User: The target is the addiction module toxin RelE from Paenibacillus.

Target sequence: MFKVIVYEDDQGYSPFEKFYNELDEKARTDKSARGLIKKLNYCIGILSEGGTRAGEKFTKHIQGKLWELRPDDHRVFFFLWNGNHIVLLHSFRKETKKTPKAEIEKAQRELEDWVSRHGH

Starting nanobody: EVQLVESGGGLVQAGGSLRLSCAASGFTSSKYEAGWYRQAPGKQRVVVASIILKNLITYPDSVKGRFTISRDNAKNTVYLQMNSLKPEDTAVYYCAKSRSRIIDEEFHWGQGTQVTVSS

Computed backbone of the complex, before any changes:
């Protein structure tokens, strides 16, 4: 069992929380947004049970400690931290076959920022 | 001072329902993670429901569809609705809360409430 938490920068801002809250608000009136919220919640539940061992359907290794969670056409970057934690970094909508380099670099910076402030 | 007090446990027949409550003080509840955990005799304490964000809630497969976590921020109270109870749900149930930001990340725990499900 993994404790799932969300990344926050040094000012308390969380890109994942912002994305999630905007999606949740949209889901009040948008069937597609409701479907994505349900899928995202399901995938995070699977992640909390099995971590990176949840299988290739749900997770993919990117580089170093960086992983991605794969709800439908969205990707959520995350990493394992402090033995039994999962830190959700940010989400983006995948429009191409490969995960864009800019998104990976952003996620890597978020990971390094978290670790620099909270340790390994 | 942070305090958590669980209530609502008891003895119930299999197939029955219980609603647990967790009254909290000393937290700003709008952004804190909250969860319900249980510990059966001789086993490790495990999560049975977790609120990660306002509407981001996770359940392990063993309780999914039967248990529902919710919270009332005005009362600083977290609830666990348990339906279709089974003997394997017998455990001491604990409420826990933590901050998403971690220096010394810690769950604050209550003393627990016993749930016993008879066949």
């Amino acid at each position: 069992m993994f404790k799932v938490i969300v990344y926050e920068d040094d000012q308390g801002y969380s890109p994942f929380e912002k994305f999630y809250n905007e999606l949740d608000e949209k889901a009040r009136t948008d069937k597609s947004a409701r479907g994505l919220i349900k899928k995202l919640n399901y995938c995070i539940g699977i992640l909390s049970e099995g971590g990176t061992r949840a299988g290739e359907k749900f997770t993919k290794h990117i580089q170093g400690k960086l992983w991605e969670l794969r709800p439908d056409d969205h990707r959520v970057f995350f990493f394992l931290w402090n033995g039994n934690h999962i830190v959700l970094l940010h989400s983006f909508r995948k429009e191409t076959k490969k995960t864009p380099k800019a998104e990976i670099e952003k996620a890597q910076r978020e990971l390094e920022d978290w670790v620099s402030r909270h340790g390994h | 001072e942070v305090q958590l007090v669980e209530s609502g446990g008891g003895l119930v027949q299999a197939g029955g329902s219980l609603r647990l409550s967790c009254a909290a003080s000393g937290f700003t509840s709008s952004k804190y993670e909250a969860g319900w955990y249980r510990q059966a005799p001789g086993k490790q304490r495990v999560v049975v429901a977790s609120i990660i964000l306002k509407n981001l809630i996770t359940y392990p497969d063993s309780v999914k569809g039967r248990f529902t976590i919710s919270r009332d921020n005005a009362k600083n109270t977290v609830y666990l609705q348990m339906n279709s109870l089974k003997p394997e749900d017998t455990a001491v149930y604990y409420c826990a809360k933590s901050r998403s930001r971690i220096i010394d990340e810690e769950f604050h725990w209550g003393q627990g409430t016993q749930v016993t499900v008879s066949s």

Model: All structures and binding effects here are a model's predictions, with nothing measured in an assay.

User: Numbering sequentially along each chain, what does the nanobody mutation N55F do?

Model: N55, in CDR2, makes a backbone hydrogen bond with target Y20, and both rests against and hydrogen-bonds to target D24. With phenylalanine, predicted binding is reduced. The candidate has no reliable pose, so its contacts are unknown, but a bulky ring could not replace the polar bonding of an amide.

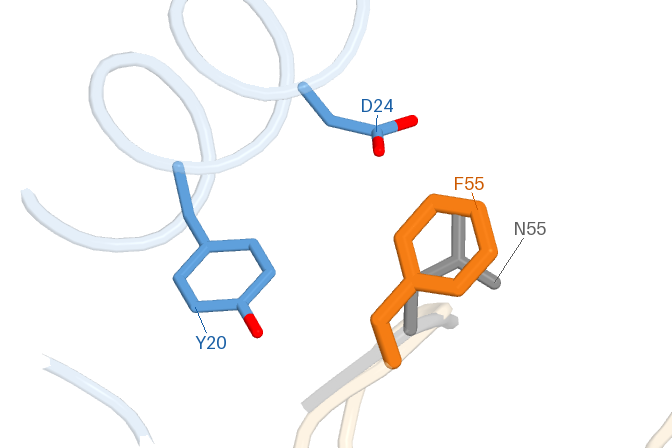
N55F beside target Y20 and D24, with the old side chain gray, the new one orange and target residues blue. These views use one predicted model apiece and draw its polar contacts as dashes; some don't hold up in repeat predictions, and the text doesn't count them.

User: What about E33T+I52L?

Model: E33 in CDR1 forms a salt bridge with target K3, and I52 in CDR2 lies against target V4 on the same strand. This candidate is predicted to bind more weakly. T33 has no lasting contact, L52 still meets V4, and the nanobody's framework residue P60 loses target M1. Either mutation could be responsible.

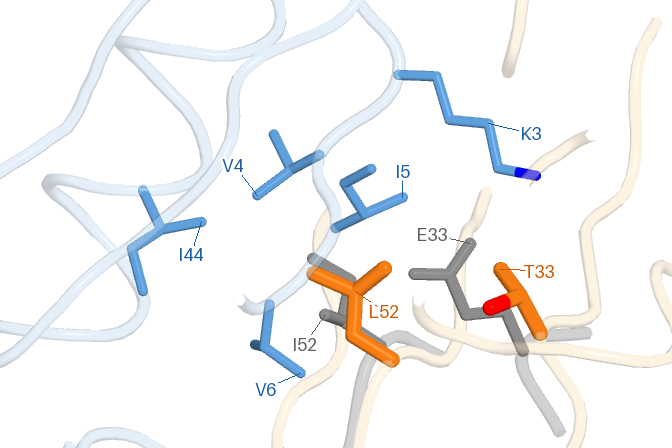
E33T+I52L with target K3, V4, I5, V6 and I44.

User: How does E105G fare?

Model: E105, in CDR3, has no stable partner on the target. Predicted binding is essentially unchanged, and the starting design remains the incumbent. Glycine finds no partner either, suggesting that this side chain contributes little.

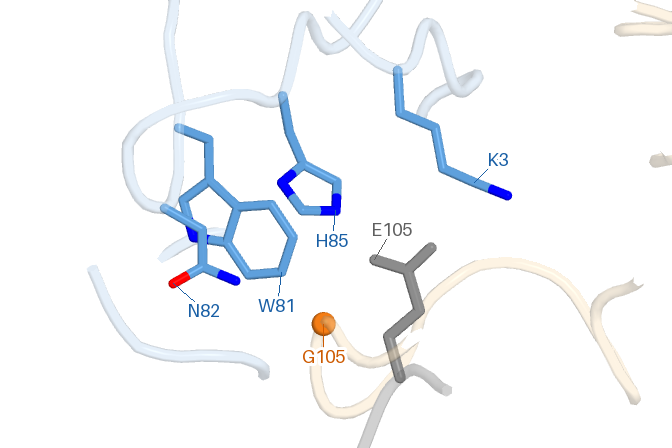
E105G with target K3, W81, N82 and H85.

User: And L56W?

Model: L56 in CDR2 nestles among the target's helical residues Y20, N41 and I44, with a backbone hydrogen bond to Y20. Predicted binding is greatly reduced. The candidate cannot be placed with confidence, plausibly because a space that fits leucine is too tight for tryptophan's double ring.

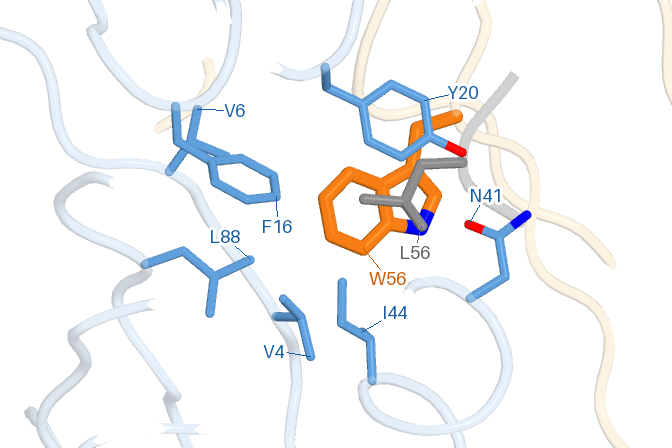
L56W among target residues including F16, Y20, N41 and I44.

User: What happens with I57V+Y59R?

Model: Both sit in CDR2, where I57 makes no consistent target contact and Y59 only grazes target E49. The pair is predicted to bind much more weakly, and no dependable pose emerges. Such sparse contacts do not explain the loss, though one or both residues might support the shape of CDR2.

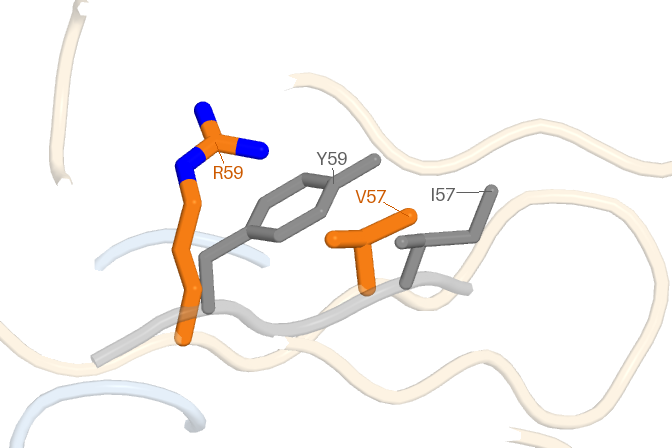
I57V+Y59R, with no target residue near enough to draw.

User: What does N55Y+I57Y give?

Model: In CDR2, N55 hydrogen-bonds with target Y20 and D24, while I57 has no regular partner. Predicted binding is sharply reduced, leaving the pose uncertain. The result agrees with N55F in suggesting that an aromatic ring suits position 55 poorly, but I57Y may add its own cost.

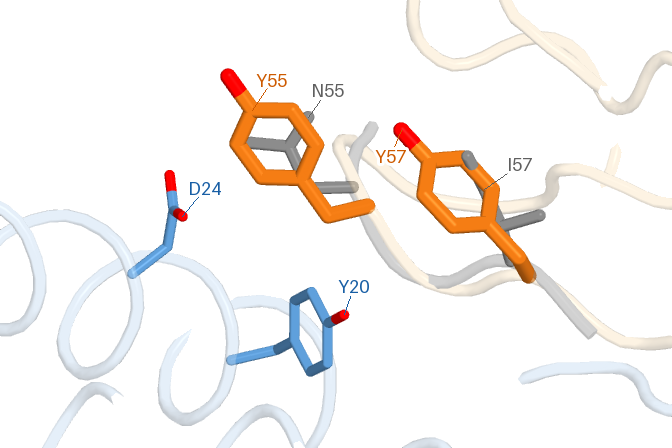
N55Y+I57Y with target Y20 and D24.

User: How about N55M+S98E?

Model: This replaces the same asparagine, bonded to target Y20 and D24, along with a CDR3 serine that has no sustained target contact. The candidate is predicted to bind far more weakly and has no trustworthy pose. Methionine is flexible but lacks the amide's hydrogen-bonding ability, which may matter here. Its effect cannot be separated from that of the larger, charged residue at 98.

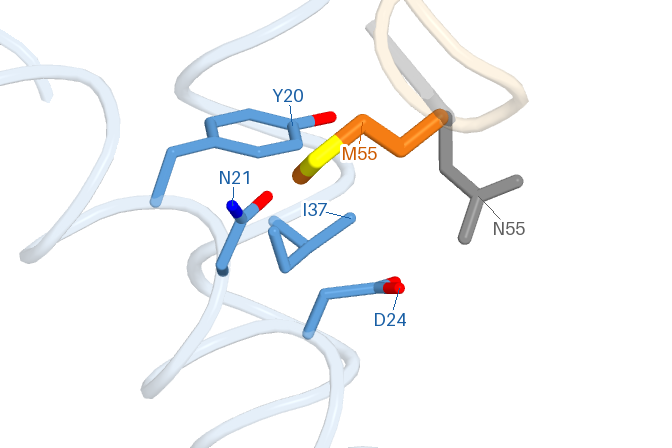
N55M, with the variant laid onto the earlier design's pose, near target Y20, N21, D24 and I37.

User: What does E33I do?

Model: It replaces the CDR1 glutamate that pairs with target K3. Predicted binding is about the same, so the incumbent keeps E33. The isoleucine leans on target I5, and this hydrophobic contact may offset the missing salt bridge. A negative charge at 33 therefore appears dispensable.

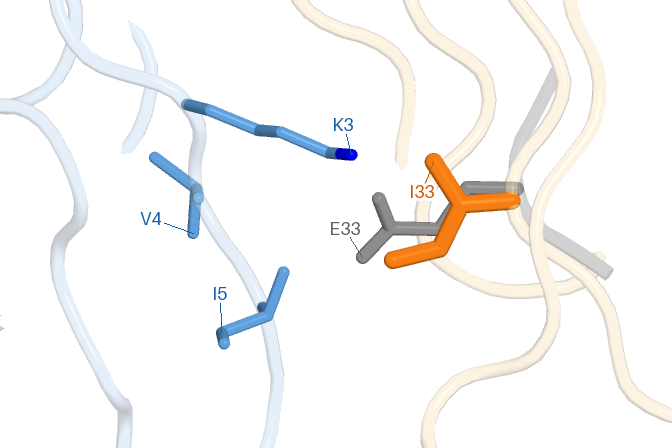
E33I beside target K3, V4 and I5.

User: And K31P+I103N?

Model: K31 in CDR1 just brushes target E17, and I103 in CDR3 has no persistent contact in this design. Predicted binding is effectively unchanged, and neither mutation is kept. Neither new residue holds on to the target. Elsewhere, nanobody K54 meets target D24 and nanobody N55 adds a backbone hydrogen bond with target N41, so extra contacts need not mean a better candidate.

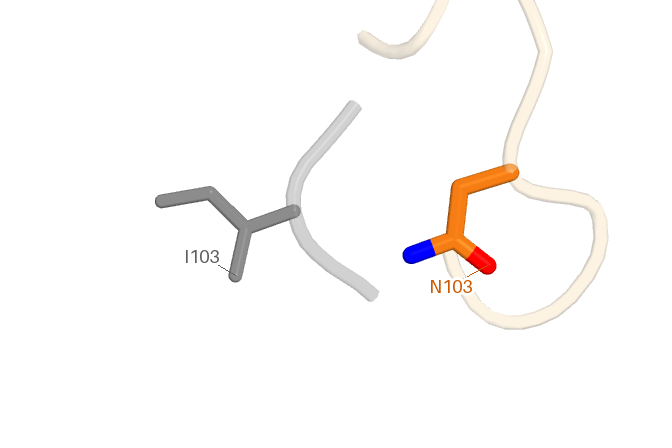
I103N, with the old binder laid onto the new pose and no target residue close enough to draw.

User: What is the effect of N55P?

Model: Proline takes the place of the CDR2 asparagine that bonds with target Y20 and D24. Predicted binding is reduced by a wide margin, with no convincing pose. Proline lacks both the side-chain amide and a backbone NH, and it restricts backbone angles, so it may disturb the loop's shape as well as its bonding.

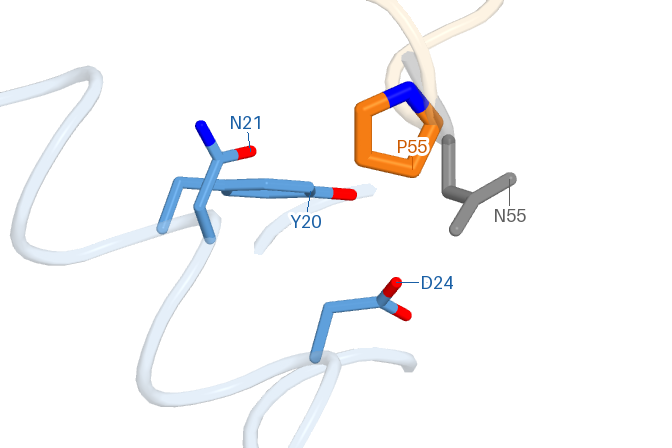
N55P with target Y20, N21 and D24.

User: How does T58L compare?

Model: T58, in CDR2, rests on target I44. The candidate is predicted to bind more tightly and becomes the incumbent. L58 reaches both I44 on a target helix and V4 on a target strand. Nanobody N55 gains a backbone hydrogen bond with target N41, while nanobody I52 loses its packing against V4. A longer, nonpolar side chain probably covers this hydrophobic patch better than threonine does.

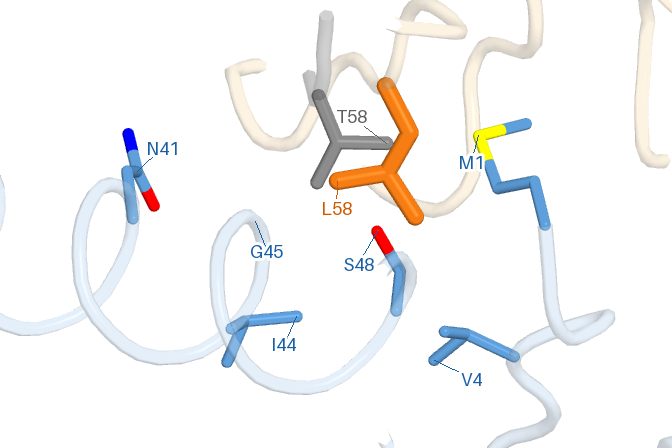
T58L among target residues including V4, N41 and I44.

User: With L58 in place, what does S100M do?

Model: S100 in CDR3 has no firm contact with the target. The mutation leaves predicted binding roughly unchanged and is not carried forward. M100 settles against target V6, and nanobody I103 picks up target K3. Any benefit may be offset by the cost of ordering a flexible side chain.

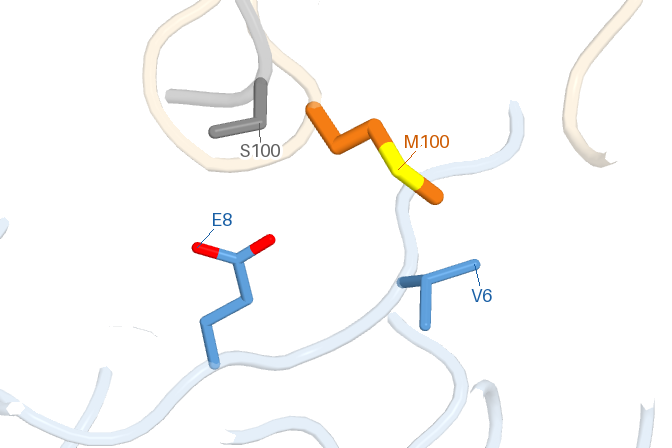
S100M beside target V6 and E8.

User: What about L56Q+F107D?

Model: L56 in CDR2 touches target Y20, N41 and I44, while F107 in CDR3 only skims target K3. Against the incumbent, predicted binding is greatly reduced. Q56 retains N41 and I44 but loses both the packing and the backbone hydrogen bond with Y20, and D107 has no stable partner. Nanobody N55 also loses its bond to N41, although I52 and R101 gain packing against target V4 and E8, respectively. A polar amide probably suits leucine's niche poorly, but F107D may share the blame.

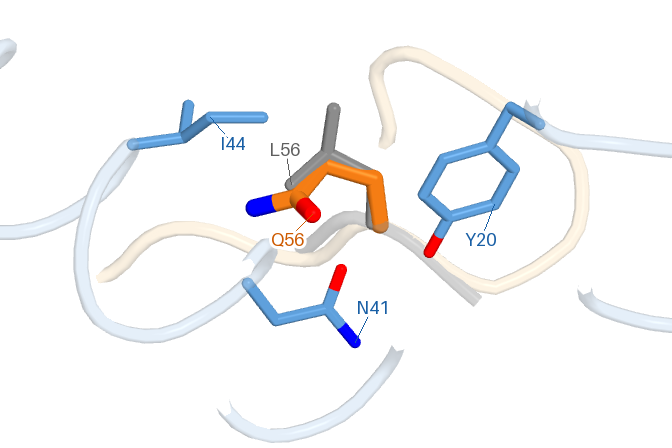
L56Q with target Y20, N41 and I44.

User: And I52S?

Model: In the incumbent, this CDR2 isoleucine makes only glancing contact with target V4 and V6. The serine candidate is predicted to bind much more weakly, and its pose is unresolved. Those light contacts hardly account for the drop. Isoleucine may brace neighboring nanobody residues or exclude water in a way that a small polar residue cannot.

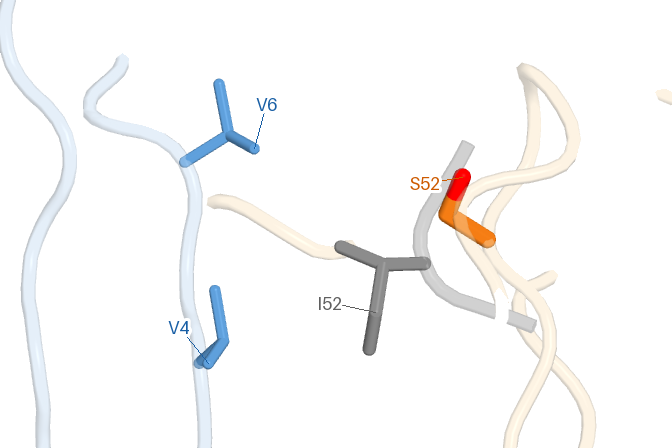
I52S, with the variant laid onto the earlier design's pose, beside target V4 and V6.

User: What comes of I103P+D104E?

Model: Both are in CDR3. In the current incumbent, I103 lies against target W81 and H118, while D104 has no regular contact. Predicted binding is improved, so both mutations join T58L in the incumbent. P103 keeps those partners and adds target W114, and E104 hydrogen-bonds to H118. Proline's ring may fit the aromatic cluster while steadying the loop, and glutamate reaches farther than aspirate. Neither can be credited alone.

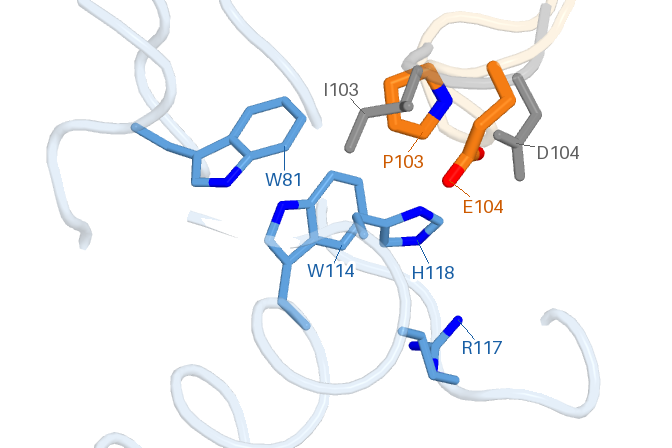
I103P+D104E with target W81, W114, R117 and H118.

User: How does S98G fare on that background?

Model: S98 in CDR3 still has no lasting contact with the target. This candidate is predicted to bind far more tightly and takes over as the incumbent. G98 has none either, so direct contacts do not explain the gain. Glycine may permit a backbone turn or relieve crowding within the loop. That would be compatible with the poor showing of N55M+S98E, though that pair does not isolate position 98.

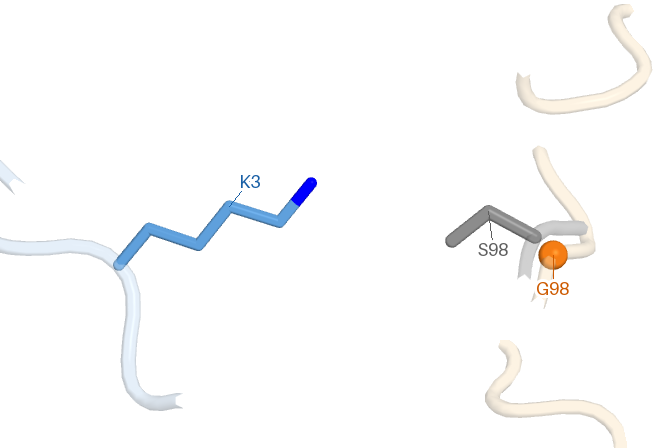
S98G with target K3.

User: What does R101Y do?

Model: In the incumbent, R101 in CDR3 lies along target V6 and E8 and forms salt bridges with target E8 and E17. With tyrosine, predicted binding is strongly reduced, so arginine stays. Y101 keeps only the packing against E8. Nanobody N55 loses its backbone bond with target Y20 and its packing against D24, and nanobody E104 loses its bond to target H118.

Some contacts appear: a salt bridge from E33 to target K3, packing of I52 against target V4, and a hydrogen bond between the backbones of S100 and target V6. They evidently do not compensate, and the likely problem is that a neutral ring cannot pair with the target's glutamates as arginine does.

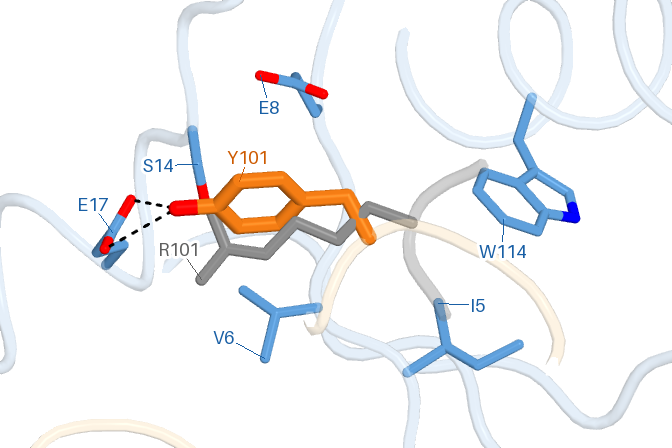
R101Y among target residues including V6, E8 and E17.

User: Which design is best overall, and what does this target want from a binder?

Model: The best carries T58L+S98G+I103P+D104E. It is predicted to bind far more tightly than the start, with a confidently modelled interface.

Its sequence: EVQLVESGGGLVQAGGSLRLSCAASGFTSSKYEAGWYRQAPGKQRVVVASIILKNLILYPDSVKGRFTISRDNAKNTVYLQMNSLKPEDTAVYYCAKGRSRIPEEEFHWGQGTQVTVSS

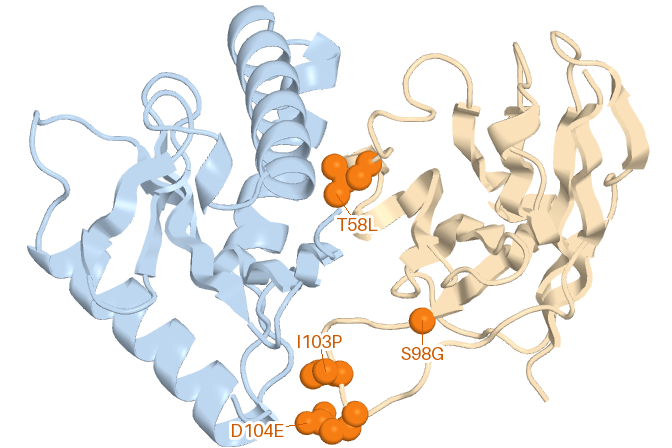
The whole final complex, with the target pale blue, the nanobody pale orange and the side chains that differ from the start as orange spheres.

The predictions favor a CDR2 that presents medium-sized hydrophobic side chains. L53 covers target V6, F16, E17 and Y20, although no candidate varies it. L56 fits among target Y20, N41 and I44, and L58 spans target V4 and I44. Beside them, asparagine at 55 supplies hydrogen bonds with target Y20, D24 and N41, and isoleucine is worth keeping at 52 despite its light contact.

In CDR3, they favor a long, positive side chain at 101 for target E8 and E17, and glycine at 98, probably for loop shape. Proline at 103 and glutamate at 104 are favored as a pair at the target's W81, W114 and H118 cluster. Around these, nanobody K31 pairs with target E8, F107 meets target K3, and framework V47 and P60 touch target M1. Framework D61 makes a backbone hydrogen bond with target E49 despite their like charges.

The predictions argue against aromatics or proline at 55, tryptophan at 56, serine at 52 and tyrosine at 101. Methionine at 55, glutamine at 56 and the changes at 57, 59 and 107 also look risky, though that evidence comes only from paired mutations. E33I, S100M and E105G are tolerated but bring no predicted gain.